A loop lysine on the target, an HTH cro/C1-type domain-containing protein, stood out at this site because all three CDRs of the starting nanobody met it, variously using its charge, its hydrocarbon stem and its backbone.

Target sequence: METISQRLKQKREEMNLSQDQLAKLAGMKQQSLQAIEAGTTKRPRYLVELARALKCEPEWLLFGDEPNKTTAA

Starting nanobody: QVQLVESGGGLVQAGGSLRLSCAASGSDLDNYMVGWYRQAPGKQRELVAAIVDAGRTVYGDFVKGRFTISRGNAKNTVYLQMNSLSVEDTAVYYCAAIRSGSGGKGYQYWGQGTQVTVSS

Computed backbone of the complex, before any changes:
């Protein structure tokens, strides 16, 4: 089962971006991105910005392909 | 669906400048992340510069302020201004454009590349 950390890393590597480079494109600090990829947070900040930089949907980053999941606001 | 054509490469003396152009057909690039990548013989392809639709840019560490990526006035064009070139910049330079698909899918489009050769 893929996690947000795994999906984020996969998309970043597909685009040949370092963690620092993606963080700059998303307007965030590199250490914050590193923490997300290391799996130390379940609901990362900058989700929308990361999805925009990676050209994917924020919902997909957060939940993957789980269409039956009800969003807790 | 999107075709990218790089131009502006060639032979230049060390210390010189070149401007690479990436032109798209079949789409504008204003909603794409656009990147310039390079690959020298025997080396892995590496990011030179990228620009997202929000306008933020990044550069590879080796660029050290010498190159600038920009979007052209035409929405189908992106440039790479390369100044203070050195022999280490010799490579094939590729333009890539990436847009969102549904879910986690994205679409990547790559140009054929343009050769940059820097002589000492």
């Amino acid at each position: 089962m893929e996690t947000i950390s795994q999906r984020l890393k996969q998309k970043r590597e597909e685009m040949n971006l370092s963690q620092d480079q993606l963080a700059k494109l998303a307007g965030m600090k590199q250490q914050s991105l590193q923490a997300i990829e290391a799996g130390t947070t379940k609901r990362p900040r900058y989700l929308v910005e990361l999805a925009r930089a990676l050209k994917c949907e924020p919902e997909w980053l957060l939940f993957g392909d789980e269409p039956n999941k009800t969003t807790a606001a | 669906q999107v075709q990218l054509v790089e131009s502006g490469g060639g032979l230049v003396q060390a210390g010189g400048s070149l401007r690479l152009s990436c032109a798209a057909s079949g789409s504008d690039l204003d909603n794409y992340m656009v990147g310039w990548y390079r690959q020298a013989p025997g080396k892995q392809r590496e990011l030179v510069a990228a620009i997202v639709d929000a306008g933020r840019t990044v550069y590879g560490d080796f660029v050290k302020g010498r190159f600038t990526i920009s979007r052209g006035n035409a929405k189908n064009t992106v440039y790479l201004q390369m100044n203070s070139l050195s022999v280490e910049d010799t490579a094939v330079y590729y333009c890539a454009a990436i847009r969102s698909g549904s879910g986690g899918k994205g679409y990547q489009y790559w140009g054929q590349g343009t050769q940059v050769t820097v002589s000492s």

Every structure and every effect on binding described here came from computation, not experiment. Numbering runs sequentially along each chain and follows no antibody scheme.

That lysine was K55. In the starting model, binder D53 formed salt bridges with it and with target R52, while binder M33 and I98 rested against it and target M15. CDR2 residues V52, R56 and V58 gathered around target L25, which lies in a helix. The framework took part too, with binder Y37 hydrogen bonding to the backbone of target M15 and binder L47 leaning on target Q21. This design served as the first lead, and each edit was made on the current lead and compared with it.

## Trial 1: I98D

I98D, in CDR3, scored below the starting design. The isoleucine had packed against target M15 and K55, whereas the aspartate variant could not be placed with confidence. An acid near a lysine can look attractive, but the likely cost was losing a nonpolar contact and pushing a charge against methionine.

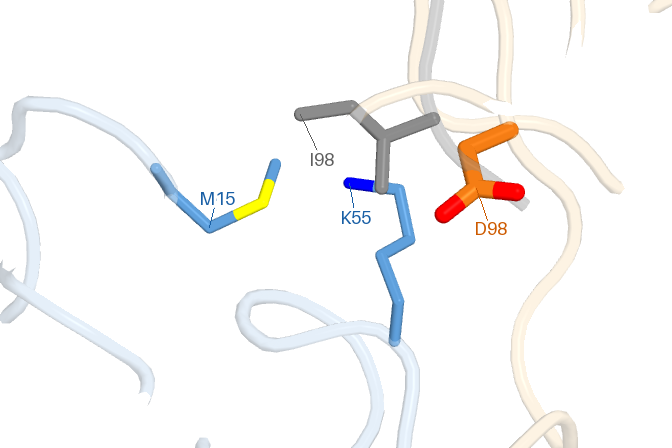
Binder edit I98D, with the old side chain in gray, the new one in orange and target M15 and K55 in blue. Here and below, any dashes link polar atoms that lie close in one sampled model; only those that persist from model to model count as bonds in the text.

## Trial 2: G104E

The CDR3 edit G104E underperformed the current lead in silico. Glycine had hydrogen bonded through its backbone to target K11, and with glutamate no reliable binding geometry emerged. The loop may have needed glycine's small size or unusual backbone angles to approach the target here.

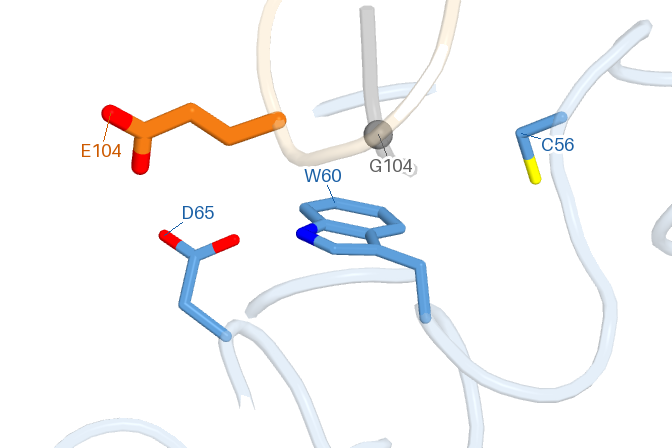
Binder edit G104E beside target C56, W60 and D65.

## Trial 3: S102G

S102G, also in CDR3, ranked level with the current lead and was not kept. Serine had only grazed target E57, and glycine grazed target E57 and E66. Elsewhere, binder M33 left target L17, binder L47 left target Q21, and binder D53 lost its salt bridge to target R52, all without an evident penalty.

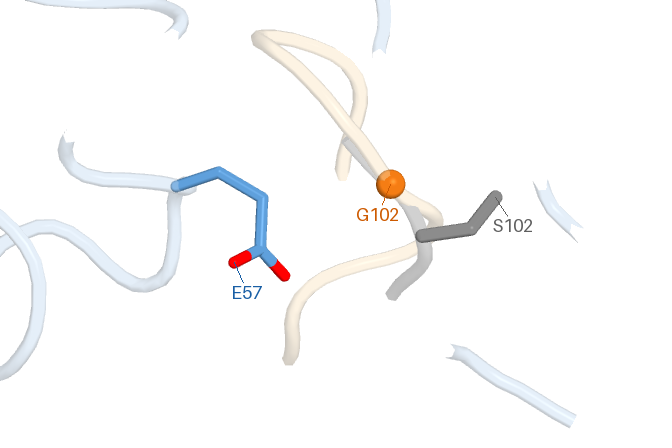
Binder edit S102G near target E57.

## Trial 4: S100T

With S100T in CDR3, the prediction was essentially a tie. Serine had hydrogen bonded to the backbone of target K55. Threonine, larger by a methyl group, made a main-chain bond there and packed against target K11, C56 and W60.

Binder V52 also gained a backbone hydrogen bond to target K55, but binder R56 came close to the like charge of target R52, and binder M33 lost target L17. Gains and losses may have cancelled, and the starting design remained the current lead.

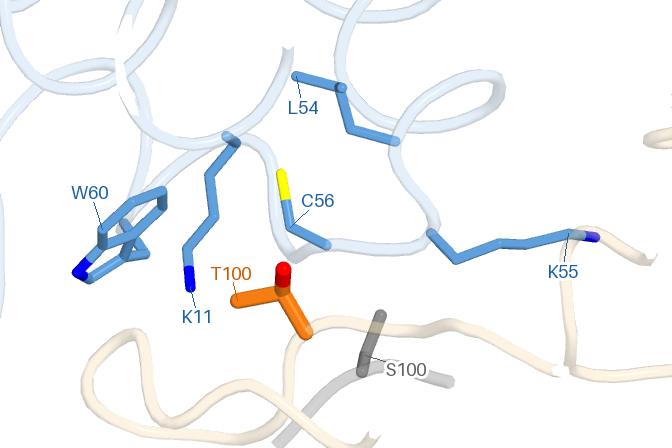
Binder edit S100T, with the old binder laid onto the new pose, among target K11, L54, K55, C56 and W60.

## Trial 5: R56P

R56P, in CDR2, came out ahead in the prediction and became the current lead. Arginine had lain against target L25 and G27, while proline kept only L25. Binder V52 gained packing on target R52, although binder M33 lost target L17 and binder Q108 lost its hydrogen bond to the backbone of target E14.

Proline restricts the backbone, so it may have held CDR2 in a suitable shape. Removing a positive charge from the neighbourhood of target R52 could also have helped.

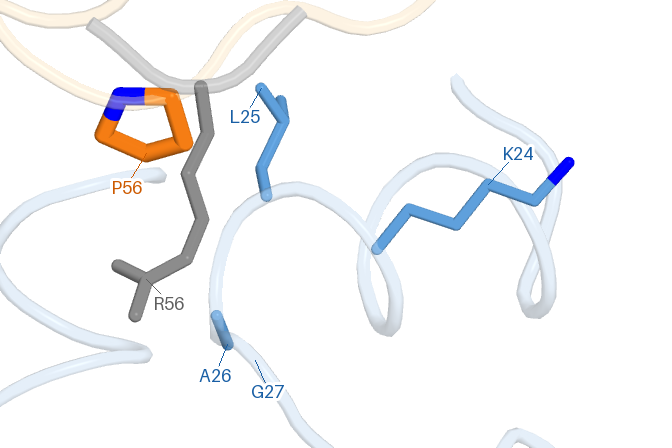
Binder edit R56P alongside target K24, L25, A26 and G27.

## Trial 6: G101L

Placing leucine in CDR3 with G101L gave a design that ranked lower than the current lead. Glycine had brushed target K55 and E57, and leucine found no lasting partner. Binder S100 picked up contacts with target K55 and C56, and binder S102 with target E57, but binder N31, M33 and I98 all lost their hold on K55. The added bulk probably rearranged the loop at the expense of more useful contacts.

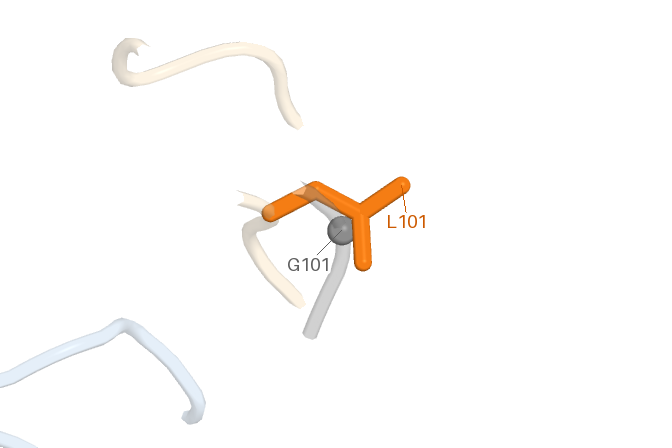
Binder edit G101L, with no target residue close enough to be drawn.

## Trial 7: V58T

V58T, in CDR2, outperformed the current lead in silico and was carried forward with R56P. Valine had packed against target Q21, K24 and L25. Threonine retained Q21 and L25 and added a hydrogen bond to the Q21 backbone. The two side chains have nearly the same shape, so the benefit plausibly came from placing a hydroxyl beside a polar partner without needing more room.

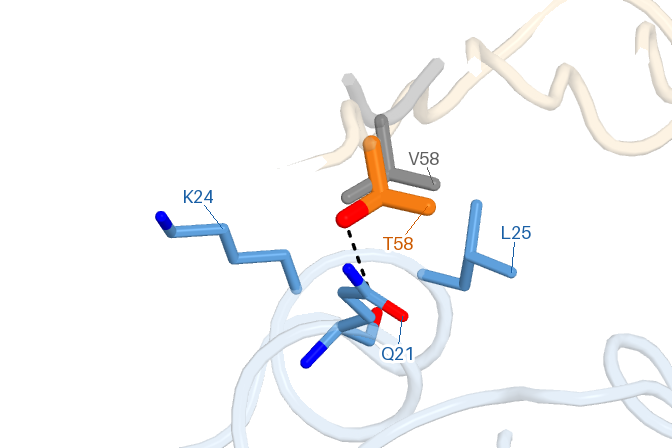
Binder edit V58T against target Q21, K24 and L25.

## Trial 8: G103L

The prediction put G103L, a CDR3 edit, behind the current lead. The glycine backbone had made hydrogen bonds with target E57, including one to its main chain, whereas leucine merely skimmed target W60 and D65. New contacts from binder R99 and S100 came with the loss of those from binder N31, M33 and I98 to target K55. As at binder position 101, a large side chain seemed to disturb how the loop lay.

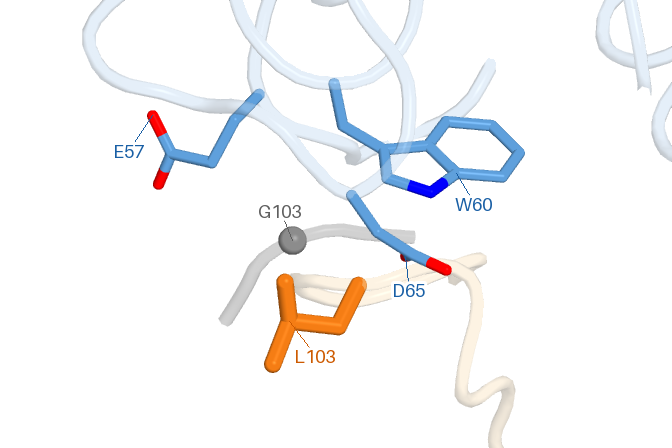
Binder edit G103L with target E57, W60 and D65.

## Trial 9: V52S

V52S, in CDR2, scored about the same as the current lead, so valine stayed. It had packed against target L25, R52 and A53, while serine hardly reached L25. Binder A50 and A54 gained contacts with target L25 and R52, respectively, which may have made up for the smaller side chain.

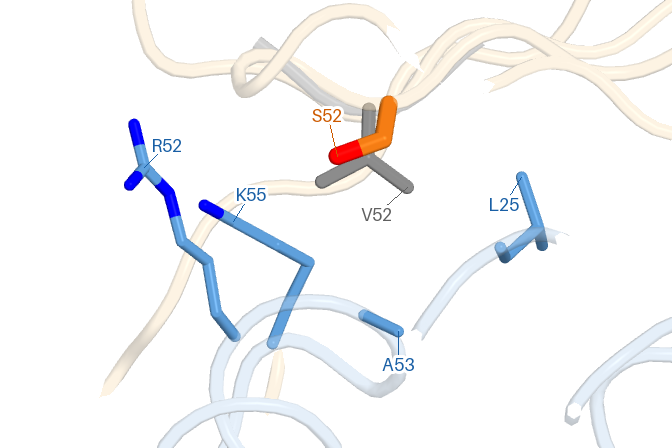
Binder edit V52S facing target L25, R52, A53 and K55.

## Trial 10: S102I

The CDR3 edit S102I left the ranking essentially unchanged and was not adopted. Isoleucine, like serine, made only glancing contact with target E57. A hydrophobic side chain generally helps when it has a surface to bury against, and this one apparently found none.

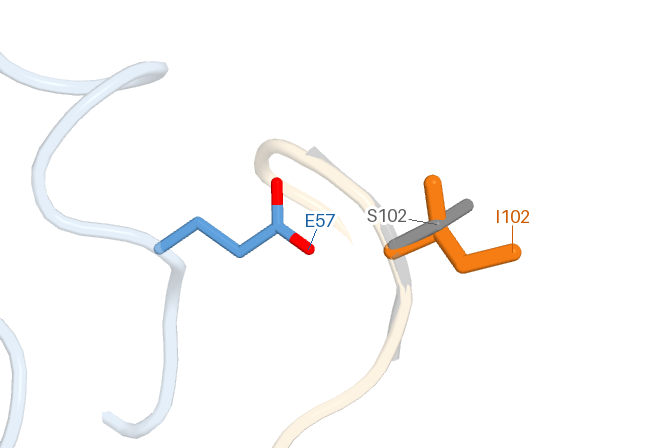
Binder edit S102I near target E57.

## Trial 11: S102F

An aromatic ring at the same position, S102F, also ranked alongside the current lead, which kept its serine. The faint contact with target E57 was present before and after. Tolerance of so large a change suggested that this side chain pointed mostly into solvent.

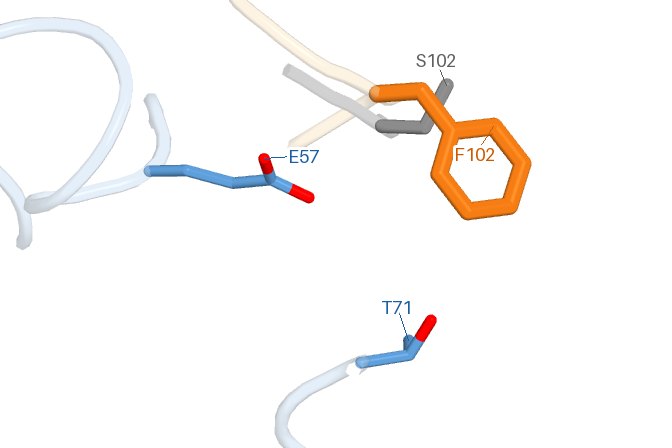
Binder edit S102F with target E57 and T71.

## Trial 12: P56Y

P56Y, in CDR2, scored below the current lead. Tyrosine kept proline's contact with target L25 and reached target G27, as arginine had. Binder M33 and A50 gained target L25, and binder R99 gained target K55, but binder N31 and M33 let go of K55 and binder V52 lost target R52. A wider reach apparently could not replace the loop shape that proline supported.

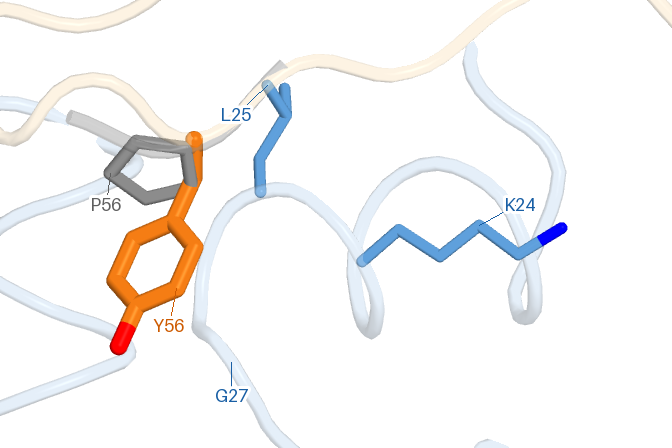
Binder edit P56Y beside target K24, L25 and G27.

## Trial 13: M33F

The CDR1 edit M33F ranked higher, joining R56P and V58T in the current lead. Methionine had packed against target M15 and K55. Phenylalanine held both and extended to target L17 and L25.

Those target side chains, counting the stem of the lysine, offered a largely nonpolar surface. A broad, rigid ring probably covered it more fully than a slender, flexible methionine, linking the patch under CDR3 to the one under CDR2.

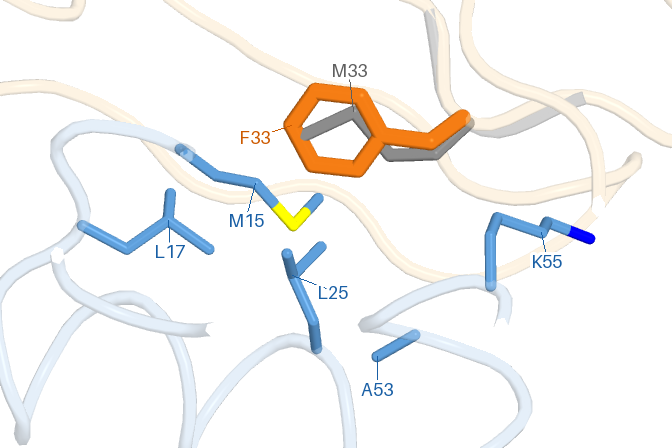
Binder edit M33F among target M15, L17, L25, A53 and K55.

## Trial 14: V52M

Lengthening a CDR2 side chain with V52M produced a design that underperformed the current lead in silico. Methionine touched the same target residues as valine, namely L25, R52 and A53, while neighbouring binder D53 lost its packing on R52. Since serine had been tolerated here, limited space seemed a more likely explanation than any need for hydrophobicity.

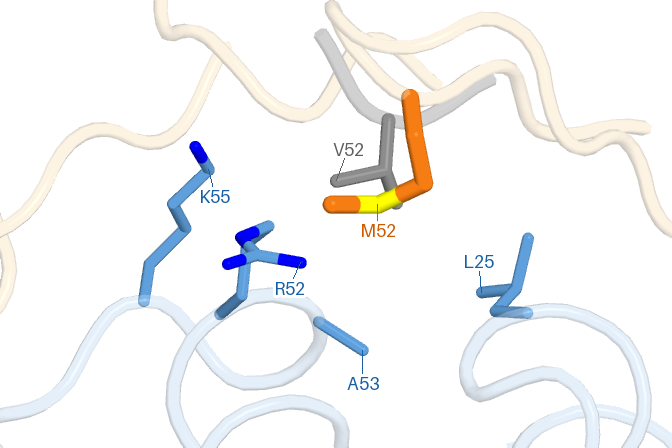
Binder edit V52M facing target L25, R52, A53 and K55.

## Trial 15: S102G

S102G, now made on a lead carrying R56P/V58T/M33F, again came out even and was left aside. Either residue sat at the very edge of contact with target E57. Binder G103 lost a backbone hydrogen bond to E57, suggesting that this particular bond was dispensable.

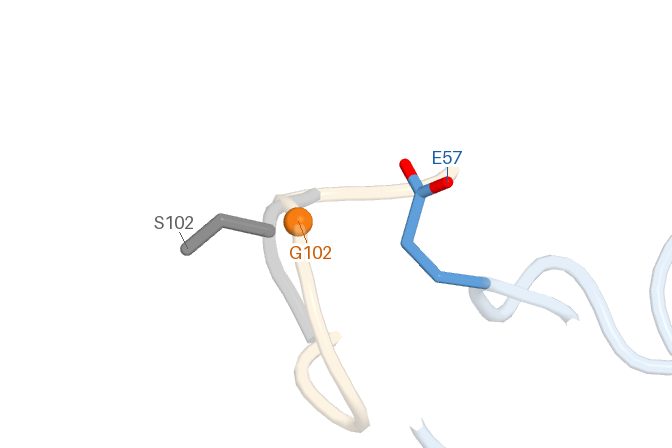
Binder edit S102G next to target E57.

## Trial 16: T58H

T58H, in CDR2, scored far below the current lead. Threonine had fitted against target Q21 and L25 while hydrogen bonding to the Q21 backbone. The histidine variant gave no trustworthy model of the complex, so its contacts could not be read. Histidine can form hydrogen bonds too, but its ring was probably too large for a spot that had accommodated valine and threonine.

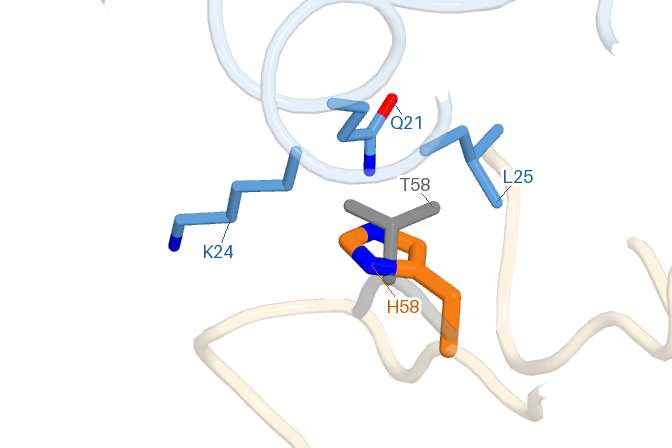
Binder edit T58H against target Q21, K24 and L25.

## Trial 17: K105S

The CDR3 edit K105S ranked neither appreciably higher nor lower, and the current lead stood. Binder K105 had only just reached target K55, and serine lightly brushed target K11 and K55. Removing a positive charge near lysines might have relieved repulsion, but this position was probably too peripheral for that to matter.

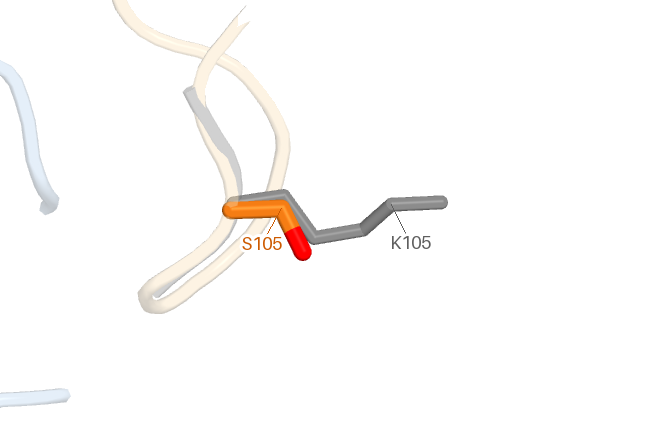
Binder edit K105S, with no target residue near enough to appear.

## Trial 18: P56V

P56V, in CDR2, came out behind the current lead in the prediction. Valine packed on target L25 just as proline had, so the local contact did not explain the difference. Further away, binder N31 and F33 lost target K55, binder V52 shifted from target L25 to K55, and binder S100 gained hydrogen bonds to target K11 and K55. With arginine, tyrosine and valine each ranking below proline, backbone restraint was the simplest common explanation.

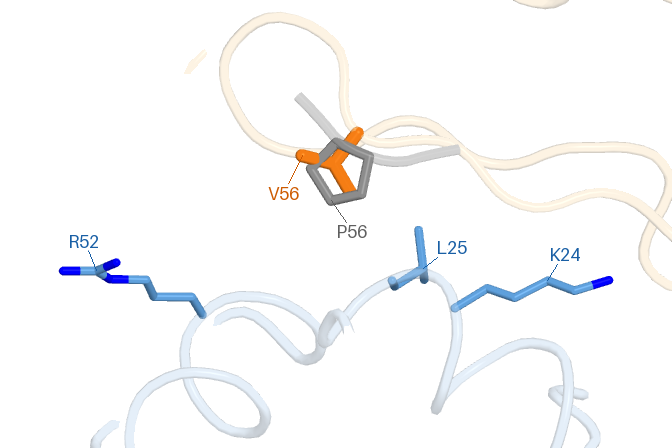
Binder edit P56V with target K24, L25 and R52.

## The best design and what the target wants

The best design carried M33F/R56P/V58T. It ranked far higher than the start, and its interface was predicted with confidence.

Final sequence: QVQLVESGGGLVQAGGSLRLSCAASGSDLDNYFVGWYRQAPGKQRELVAAIVDAGPTTYGDFVKGRFTISRGNAKNTVYLQMNSLSVEDTAVYYCAAIRSGSGGKGYQYWGQGTQVTVSS

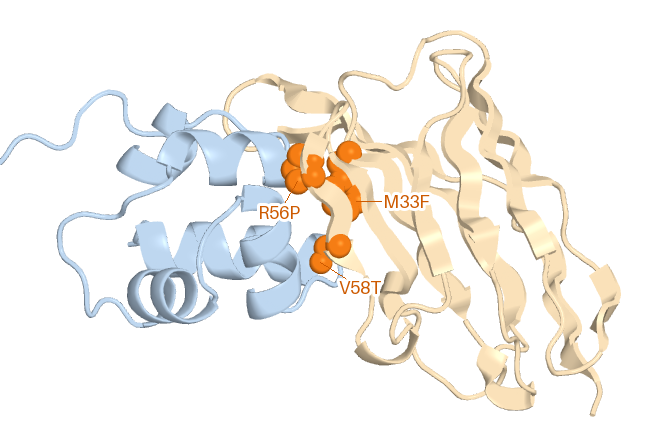
The whole final complex, with the target in pale blue, the binder in pale orange and the side chains changed by M33F/R56P/V58T as orange spheres.

The predictions favored nonpolar cover for target M15, L17, L25 and the stem of K55, supplied by an aromatic ring at binder position 33, with isoleucine at 98 sharing M15 and K55. Polar contacts surrounded that core. Binder N31 and D53 met target K55 with a backbone hydrogen bond and a salt bridge, and framework Y37 bonded to the backbone of target M15, though none of these binder positions was varied. Several lower-ranking designs lost the contacts from binder positions 31 and 33 to K55, even while gaining others.

Along the helix bearing target Q21 and L25, the predictions favored a compact CDR2: proline at 56, threonine at 58 for packing plus a hydrogen bond, and a small residue such as valine or serine at 52. In CDR3 they favored glycine at 101, 103 and 104, the latter two presenting their backbones to target E57 and K11. Binder positions 102 and 105 were indifferent to the replacements tried.

For predicted binding, the things to avoid were an acid at binder position 98, large side chains in place of those glycines, extra bulk at 52 or especially 58, and giving up the proline at 56.